An arginine stood out on the target, a DUF2262 domain-containing protein from Sebaldella: a positive charge in a strand-rich site crowded with acidic and aromatic side chains. The binder was a 69-residue minibinder with three helices. Every structure, gain, loss and tie described here was computed rather than measured.

Target sequence: MKFTLNDTNGINGIERIDLREIINVFGTPNERKIERDSELKDFKVSFLYSEIDLEIFYRVNYYVEKDQAEYHSLSFIVNELYLDRGLTIKSGEDMRTILEKVEYYHKISHKDFEFEHEEDQYDGSYEFTNLNLTVYFEKDGTVGYLDDIFVDLPYEDDPEVPSLEEILYME

Starting binder: GYADMTSSERQRFKHDLRQRVRVLLAQYRRARDAGELEEAIAERLRQARDRYAQEAIIAILRRAVRELQ

Modelled complex:
């Protein structure tokens, strides 16, 4: 399956956290994991699609006293990402080449080329803040994972928030 | 530890940490609106399980405080 960056947030037309839409677009995951994060007091839900090299992670708070869930974040890990106008970035490329491609993409999309760069003795990353895109690279500059870290603000309103059981056991 | 991880494992760890930052920001935005931001930050620092987690949380929280103030 081809993964394409949305204009604002997310990939392949996923613009908000909606588990039904995720299943409609990507199908049933090969593996599901749900983990309690005792430090954050939330749940990390992982959808693993091994046949298409896609991993989806979302985080949800569960308010026991209200029996309600609130989604915080949705993220995607991919190895190849199609940008607009046929531009593609992928794992295994040199980070300098990725930077040139991403800078060009900002130019043709009329977006400011802004990023946060982190590097330590092992590896590094560039977070392109105006694309919600993070690219990780090894110390030698070889690109590893491509993250489309899409931060979705918590829903304030939707009474259709699924129950904890639906979140944990959704098919 | 972190030094013993493969590059793939380190990148997944950083990905998870970044997503956890987004959760903390949402929690702190709610705490700020309730007038409890300083208490919420102090509690998270007390709950950090190791030195690396503490340092990452402090850096993230300082950034979040600047953005939320």
């Amino acid at each position: 399956m081809k993964f394409t960056l949305n204009d604002t947030n997310g990939i392949n037309g996923i613009e908000r956290i909606d588990l039904r839409e995720i299943i409609n677009v990507f199908g049933t995951p090969n593996e599901r994991k749900i983990e309690r994060d005792s430090e954050l007091k939330d749940f990390k839900v992982s959808f693993l699609y091994s046949e298409i090299d896609l991993e989806i992670f979302y985080r949800v708070n569960y308010y026991v006293e209200k029996d309600q869930a609130e989604y915080h974040s949705l993220s995607f890990i991919v190895n190849e990402l199609y940008l607009d106008r046929g531009l593609t970035i992928k794992s295994g490329e040199d980070m300098r080449t990725i930077l040139e491609k991403v800078e060009y993409y900002h130019k043709i999309s009329h977006k400011d080329f802004e990023f946060e760069h982190e590097e330590d003795q092992y590896d590094g990353s560039y977070e392109f803040t105006n694309l919600n895109l993070t690219v990780y690279f090894e110390k030698d500059g070889t690109v590893g994972y491509l993250d489309d870290i899409f931060v979705d603000l918590p829903y304030e309103d939707d009474p259709e928030v699924p129950s904890l059981e639906e979140i944990l056991y959704m098919e | 530890g972190y030094a013993d991880m493969t590059s793939s494992e380190r990148q997944r760890f950083k990905h998870d940490l970044r997503q956890r930052v987004r959760v903390l920001l949402a929690q702190y935005r709610r705490a700020r609106d309730a007038g409890e931001l300083e208490e919420a930050i102090a509690e998270r620092l007390r709950q950090a399980r190791d030195r690396y987690a503490q340092e990452a949380i402090i850096a993230i929280l300082r950034r979040a405080v600047r953005e939320l103030q």

The binder's first helix lay across the strands, with Asp16 paired to that arginine, the target's Arg59. Binder residues His15 and Gln19 hydrogen-bonded to the sheet, while Arg12, Lys14, Arg18, Arg20 and Arg22 met target carboxylates. Each variant applied script-chosen swaps to the best design so far.

Introducing R12G+R18I+R49E gave a decline in predicted binding. Binder Arg12 and Arg18 had formed salt bridges with target Glu55 and Glu127, respectively, while Arg49 on helix 2 had no steady partner. The variant could not be placed confidently, but neither glycine nor isoleucine could have supplied those charges.

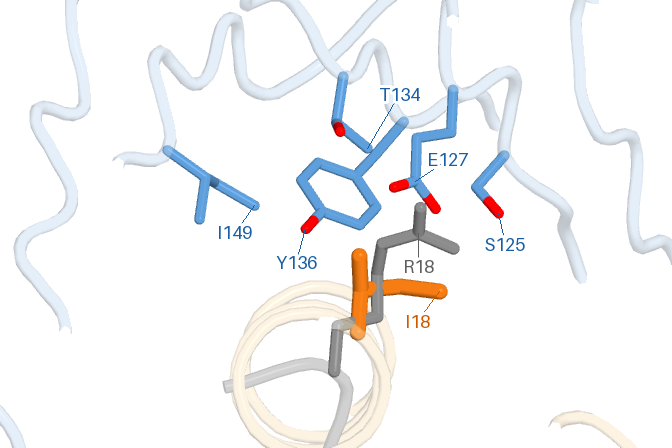
R18I near target Glu127, Thr134 and Ile149, with the old side chain gray, the new one orange and target residues blue. Each close-up shows one of several predicted models, with close polar atoms joined by dashes; the discussion ignores those that don't recur across predictions.

Entry — K14R+Q19D, binder against the target: a predicted regression from the starting design. Binder Lys14 had paired with target Asp120 and Asp123, and Gln19 had hydrogen-bonded to target Ser73 and Ser75. No reliable pose emerged. Aspartate, shorter and lacking glutamine's donor group, may have suited the serines poorly.

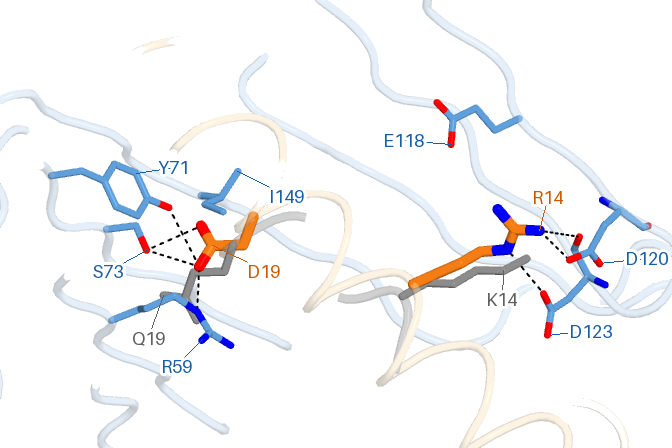
Q19D and K14R with target Arg59, Ser73, Asp120 and Asp123.

The modelled affinity conferred by D16E+R20M+Q47N trailed that of the starting design. Binder Asp16 had bridged target Lys44 and Arg59, Arg20 had bridged target Asp37 and Glu39, and Gln47 had only grazed the surface. Methionine's lack of charge was one possible cause, though the placement was uncertain.

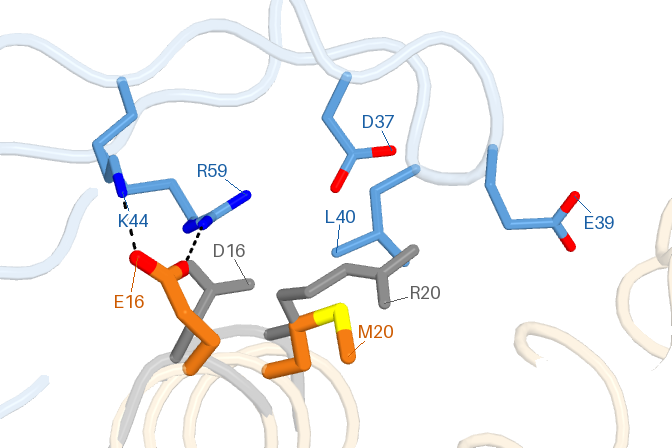
R20M and D16E with target Asp37, Glu39, Lys44 and Arg59.

With Y2G+Q11L came a fall in computed binding. Binder Tyr2, in the opening loop, had rested on target Tyr122 and hydrogen-bonded to Asp120, while binder Gln11 had lain against target Tyr136 and Tyr145. Losing either the ring or the amide could have mattered, and no dependable pose distinguished them.

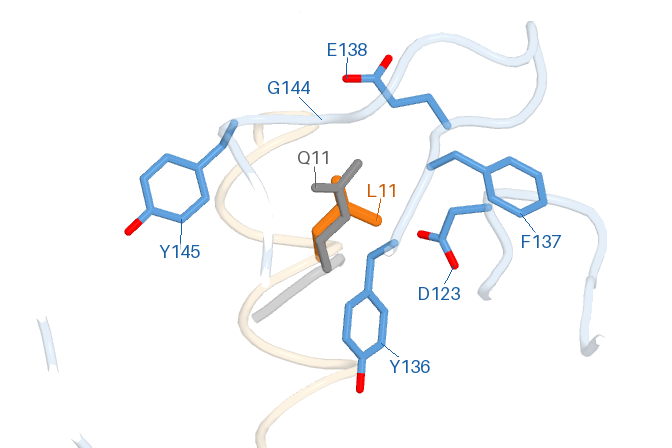
Q11L beside target Tyr136 and Tyr145.

Entry — R20N+A26V+R63V: a predicted step back from the starting design, with no settled pose. Binder Ala26 had lacked a steady contact, and Arg63 had just brushed target Glu127. Suspicion therefore fell on binder position 20, where a short, neutral asparagine could not replace arginine's salt bridges.

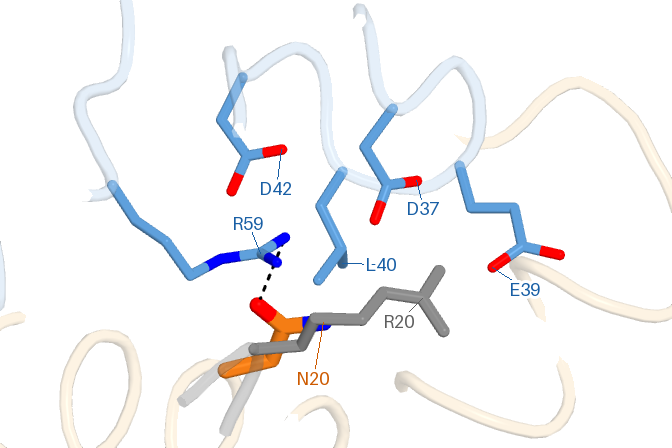
R20N near target Asp37, Glu39 and Arg59.

The expected affinity with S7G+R20V+R29V fell below that of the starting design. Binder Ser7 had touched target Glu138, and Arg29 had no regular partner. The new contacts were unresolved, but valine again removed the charge at binder position 20, and glycine may have loosened the start of helix 1.

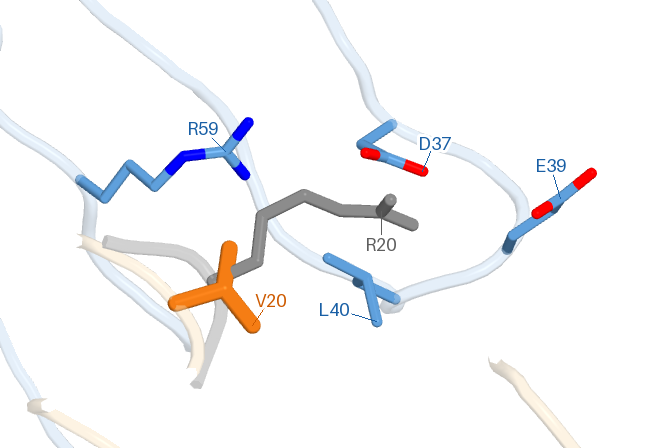
R20V near target Asp37, Glu39 and Leu40.

Introducing R10N+H15L+Q19Y brought a steep decline in predicted binding. Binder Arg10 had leaned on target Tyr122 and Asp123. Binder His15 had nestled among target Phe57, Ile77 and Ile149 while hydrogen-bonding to Ser75 and Asp147. Leucine could not make those bonds, and tyrosine may have crowded Gln19's space, although no trustworthy pose confirmed this.

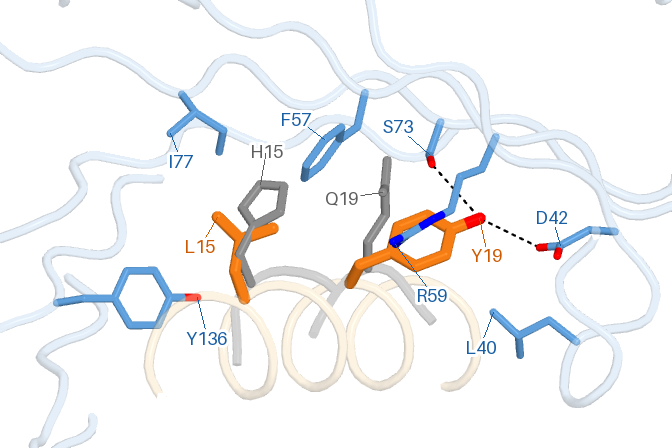
Q19Y and H15L with target Phe57, Arg59, Ser73 and Ile77.

Entry — A59S+I60G+R63K: a predicted improvement on the starting design, and all three swaps were carried forward. On binder helix 3, Lys63 formed a salt bridge with target Glu127, which arginine had scarcely reached. Binder positions 59 and 60 made no steady contact before or after, but may have reshaped the turn into that helix. Elsewhere, binder Lys14 and Arg44 gained hydrogen bonds to the target backbone, and Arg20 lost its bridge to target Glu39. No single swap could be credited.

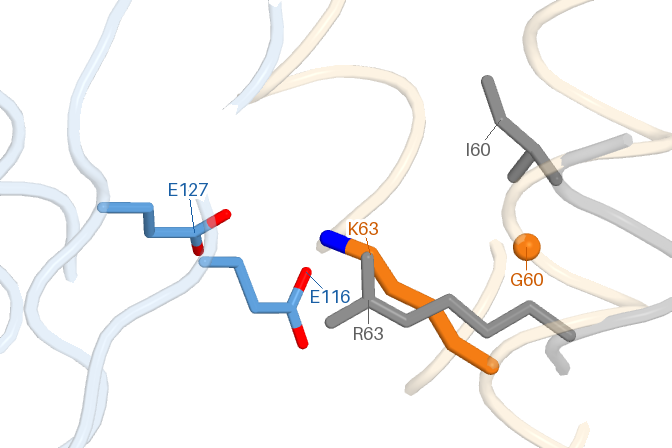
R63K and I60G with target Glu116 and Glu127.

The computed affinity conferred by K14Y+R18Y lagged far behind that of the best design so far. Binder Lys14 and Arg18 had paired with target Asp120 and Glu127. The variant found no clear placement, plausibly because bulky neutral rings were poor substitutes for flexible cations on this acidic patch.

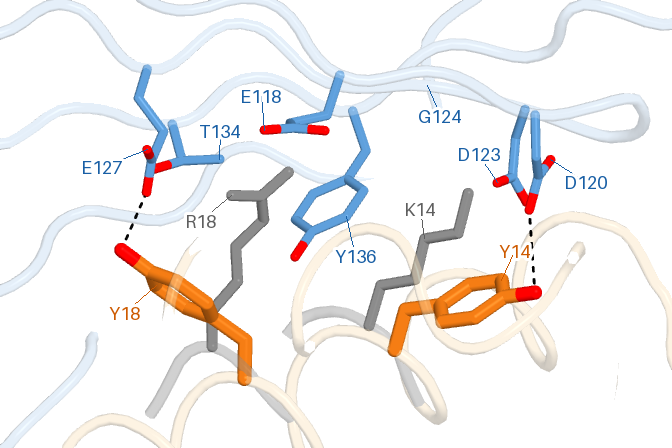
R18Y and K14Y with target Asp120, Glu127 and Tyr136.

Introducing Q47A+Y52F produced a large improvement in predicted binding, and both helix 2 swaps were kept. Binder Phe52 settled against target Glu39 and Leu40, whereas tyrosine had made no steady contact. Ala47 gave up only glancing contacts. Binder Val23 also shifted from target Tyr71 to Leu40 and His72. Dropping the hydroxyl may have favored a nonpolar cluster around target Leu40, but neither swap was tested alone.

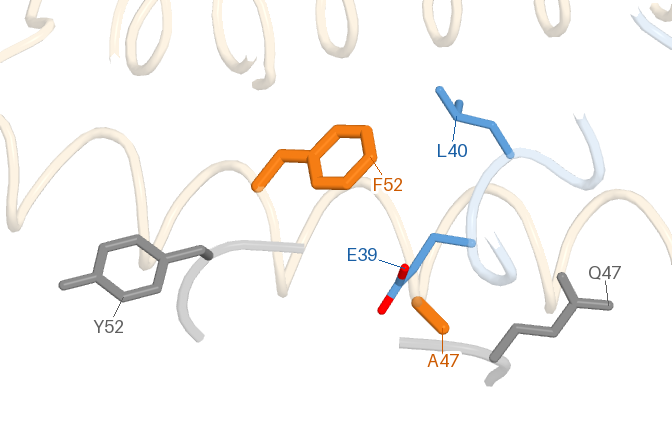
Y52F and Q47A near target Glu39 and Leu40, with the old binder laid onto the new pose.

Entry — R22Q+R51Q: essentially no predicted change from the best design so far, which was retained. Binder Gln22 still touched target Val151 but lost arginine's contacts with Glu127 and Ile149, and binder position 51 lost its bridge to target Glu39. These salt bridges appeared dispensable, perhaps because other binder cations already engaged both glutamates.

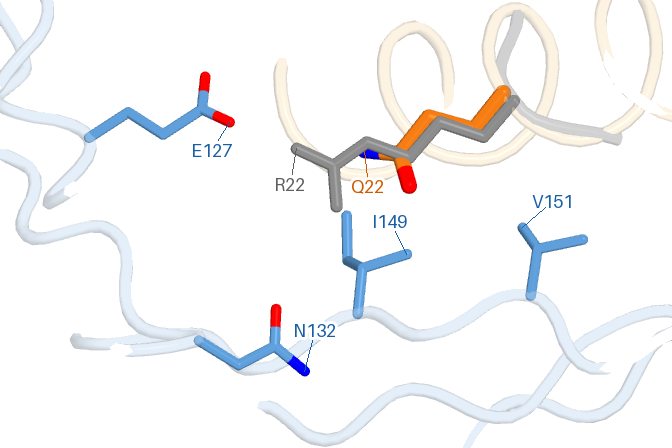
R22Q beside target Glu127, Ile149 and Val151.

The modelled affinity with Q11R+Q19G+K63R fell far short of the best design so far. Binder Arg11 gained bridges to target Asp123, Asp147 and Asp148 but left Tyr145, while binder Arg63 kept the bridge to target Glu127. Gly19 lost the hydrogen bonds to the target's serines, and binder His15 lost contact with target Ile77 and Asp147. Extra charge pairs apparently could not offset a disturbed center.

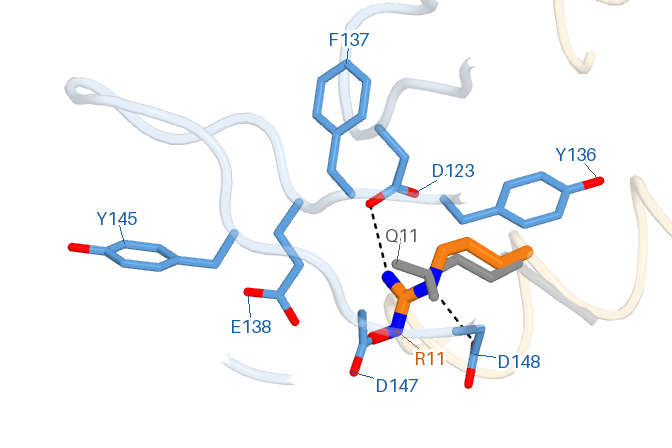
Q11R among target Asp123, Tyr136, Tyr145, Asp147 and Asp148.

With K14F+R18D+F52A came a sharp drop in expected binding, and no credible pose. Binder Lys14 had paired with target Asp120, and Arg18 with target Glu127 and Asp147, which would probably repel an aspartate. Alanine also removed the ring that had covered target Leu40.

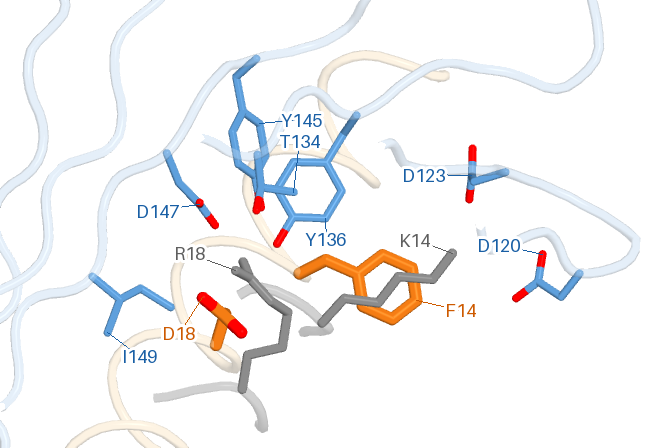
R18D and K14F near target Asp120, Tyr136 and Asp147, with the variant laid onto the earlier design's pose.

Entry — S8A+Q11R+R51H: a large predicted regression, with the binder's position left uncertain. Binder Ser8 had only skimmed target Tyr145, and Arg51's bridge had earlier seemed expendable. That pointed tentatively to Gln11, whose fit against target Tyr136 and Tyr145 a longer arginine might not reproduce.

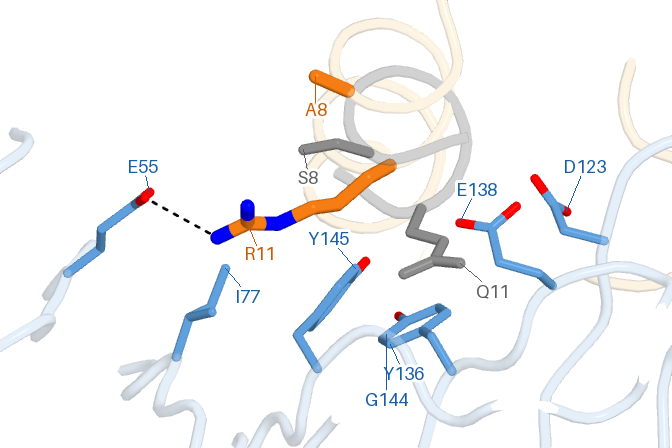
Q11R and S8A with target Tyr136, Glu138 and Tyr145.

The computed affinity conferred by D16E+F52L+R66H trailed the best design so far by a wide margin. Binder Glu16 preserved the bridges to target Lys44 and Arg59. However, Leu52 lost the packing against target Glu39 and Leu40, and His66 on helix 3 lost the bridge to target Glu116. Those losses seemed likelier causes, though some contacts of binder Tyr2, Lys14 and Arg18 also changed.

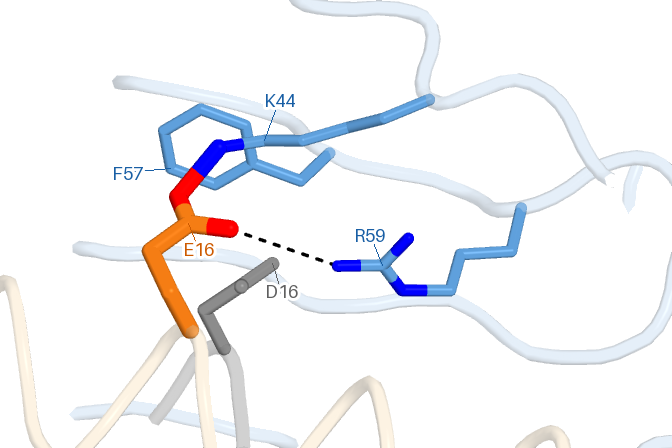
D16E beside target Lys44, Phe57 and Arg59.

Introducing R20T+A48K+F52R led to much weaker predicted binding. All three original binder residues had contacted target Glu39, and Arg20 and Phe52 had also flanked target Leu40. No firm pose resulted, suggesting that new positive charges nearby could not replace that close fit.

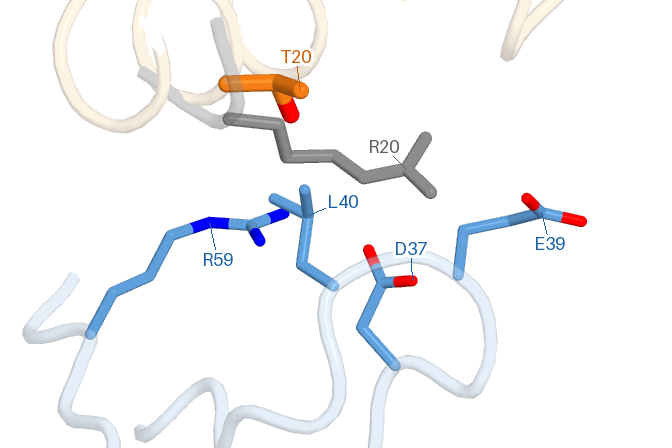
R20T near target Asp37, Glu39 and Leu40.

Entry — S7L+R18M+R20E: a major computed setback from the best design so far. Binder Ser7 had hydrogen-bonded to target Asp123, which a leucine side chain could not do. Methionine lacked Arg18's charge, and Glu20 would have faced target Asp37 and Glu39. Without a reliable structure, repulsion remained an inference.

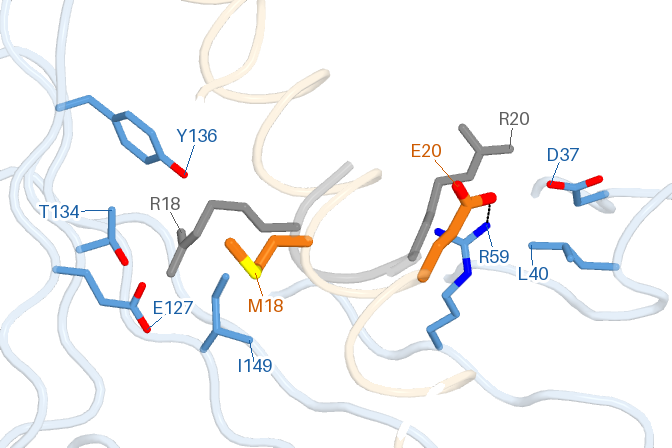
R20E and R18M with target Asp37, Arg59, Glu127 and Thr134.

The expected affinity with S7H+R10L+R18N lay far below that of the best design so far. Binder Ser7 and Arg10 had both engaged target Asp123. The new arrangement was undetermined, but leucine could not form a salt bridge, and asparagine probably lacked the reach for Arg18's bonds to target Glu127, Thr134, Tyr136 and Asp147.

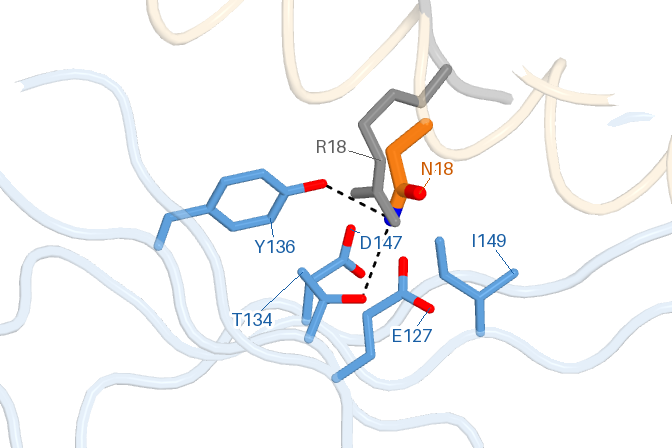
R18N among target Glu127, Thr134, Tyr136 and Asp147.

Introducing R10E+R62Q gave a large decline in predicted binding, without a convincing pose. Binder Arg10 had paired with target Asp123, so the charge reversal probably set acid against acid. Binder Arg62 had hydrogen-bonded to the backbone of target His117, and its replacement may also have contributed.

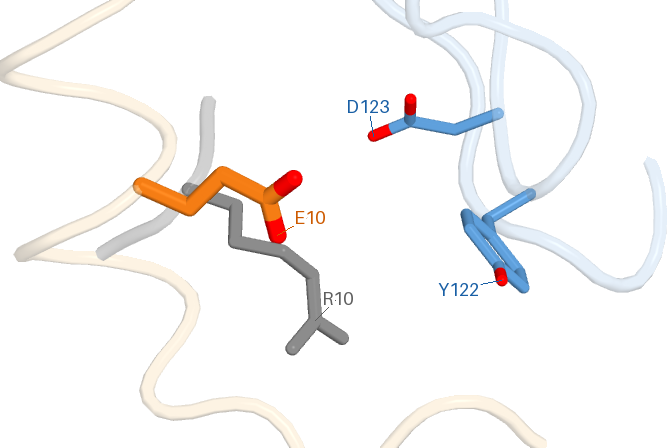
R10E beside target Tyr122 and Asp123.

The best design overall carried Q47A+Y52F+A59S+I60G+R63K. It was predicted to bind far better than the start, with a confidently modelled interface.

Final binder: GYADMTSSERQRFKHDLRQRVRVLLAQYRRARDAGELEEAIAERLRAARDRFAQEAIISGLRKAVRELQ

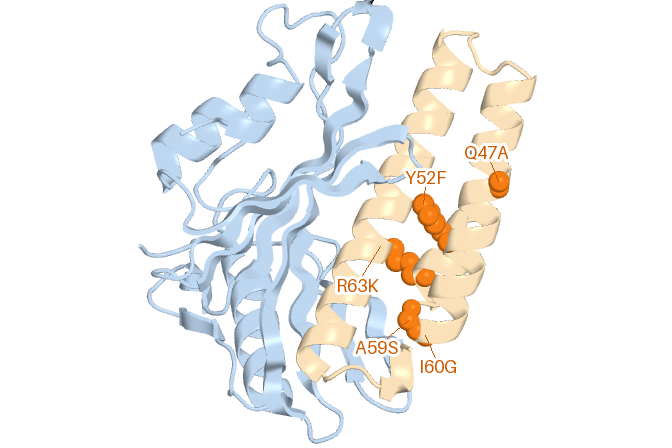
The whole final complex, with the target pale blue, the binder pale orange and side chains that differ from the start as orange spheres.

The predictions favored a first helix with long cations at binder positions 10, 14, 18 and 20, facing target Asp123, Asp120, Glu127 and the Asp37/Glu39 pair, and an acid at position 16 for target Lys44 and Arg59. Between them, binder Gln11, His15 and Gln19 combined close packing with hydrogen bonding to the sheet. On the other helices, the favored design placed Phe52 against target Leu40, and Lys63 and Arg66 against target Glu127 and Glu116, following a serine-glycine turn.

The predictions disfavored variants that neutralized or reversed those first-helix cations, replaced the central glutamines or histidine, or removed the ring at position 52. Because swaps always came in groups, these preferences remained inferences. Placement seemed to matter more than the sheer supply of salt bridges: binder positions 22 and 51 tolerated glutamine, while added bridges at position 11 did not rescue a variant that had lost central contacts.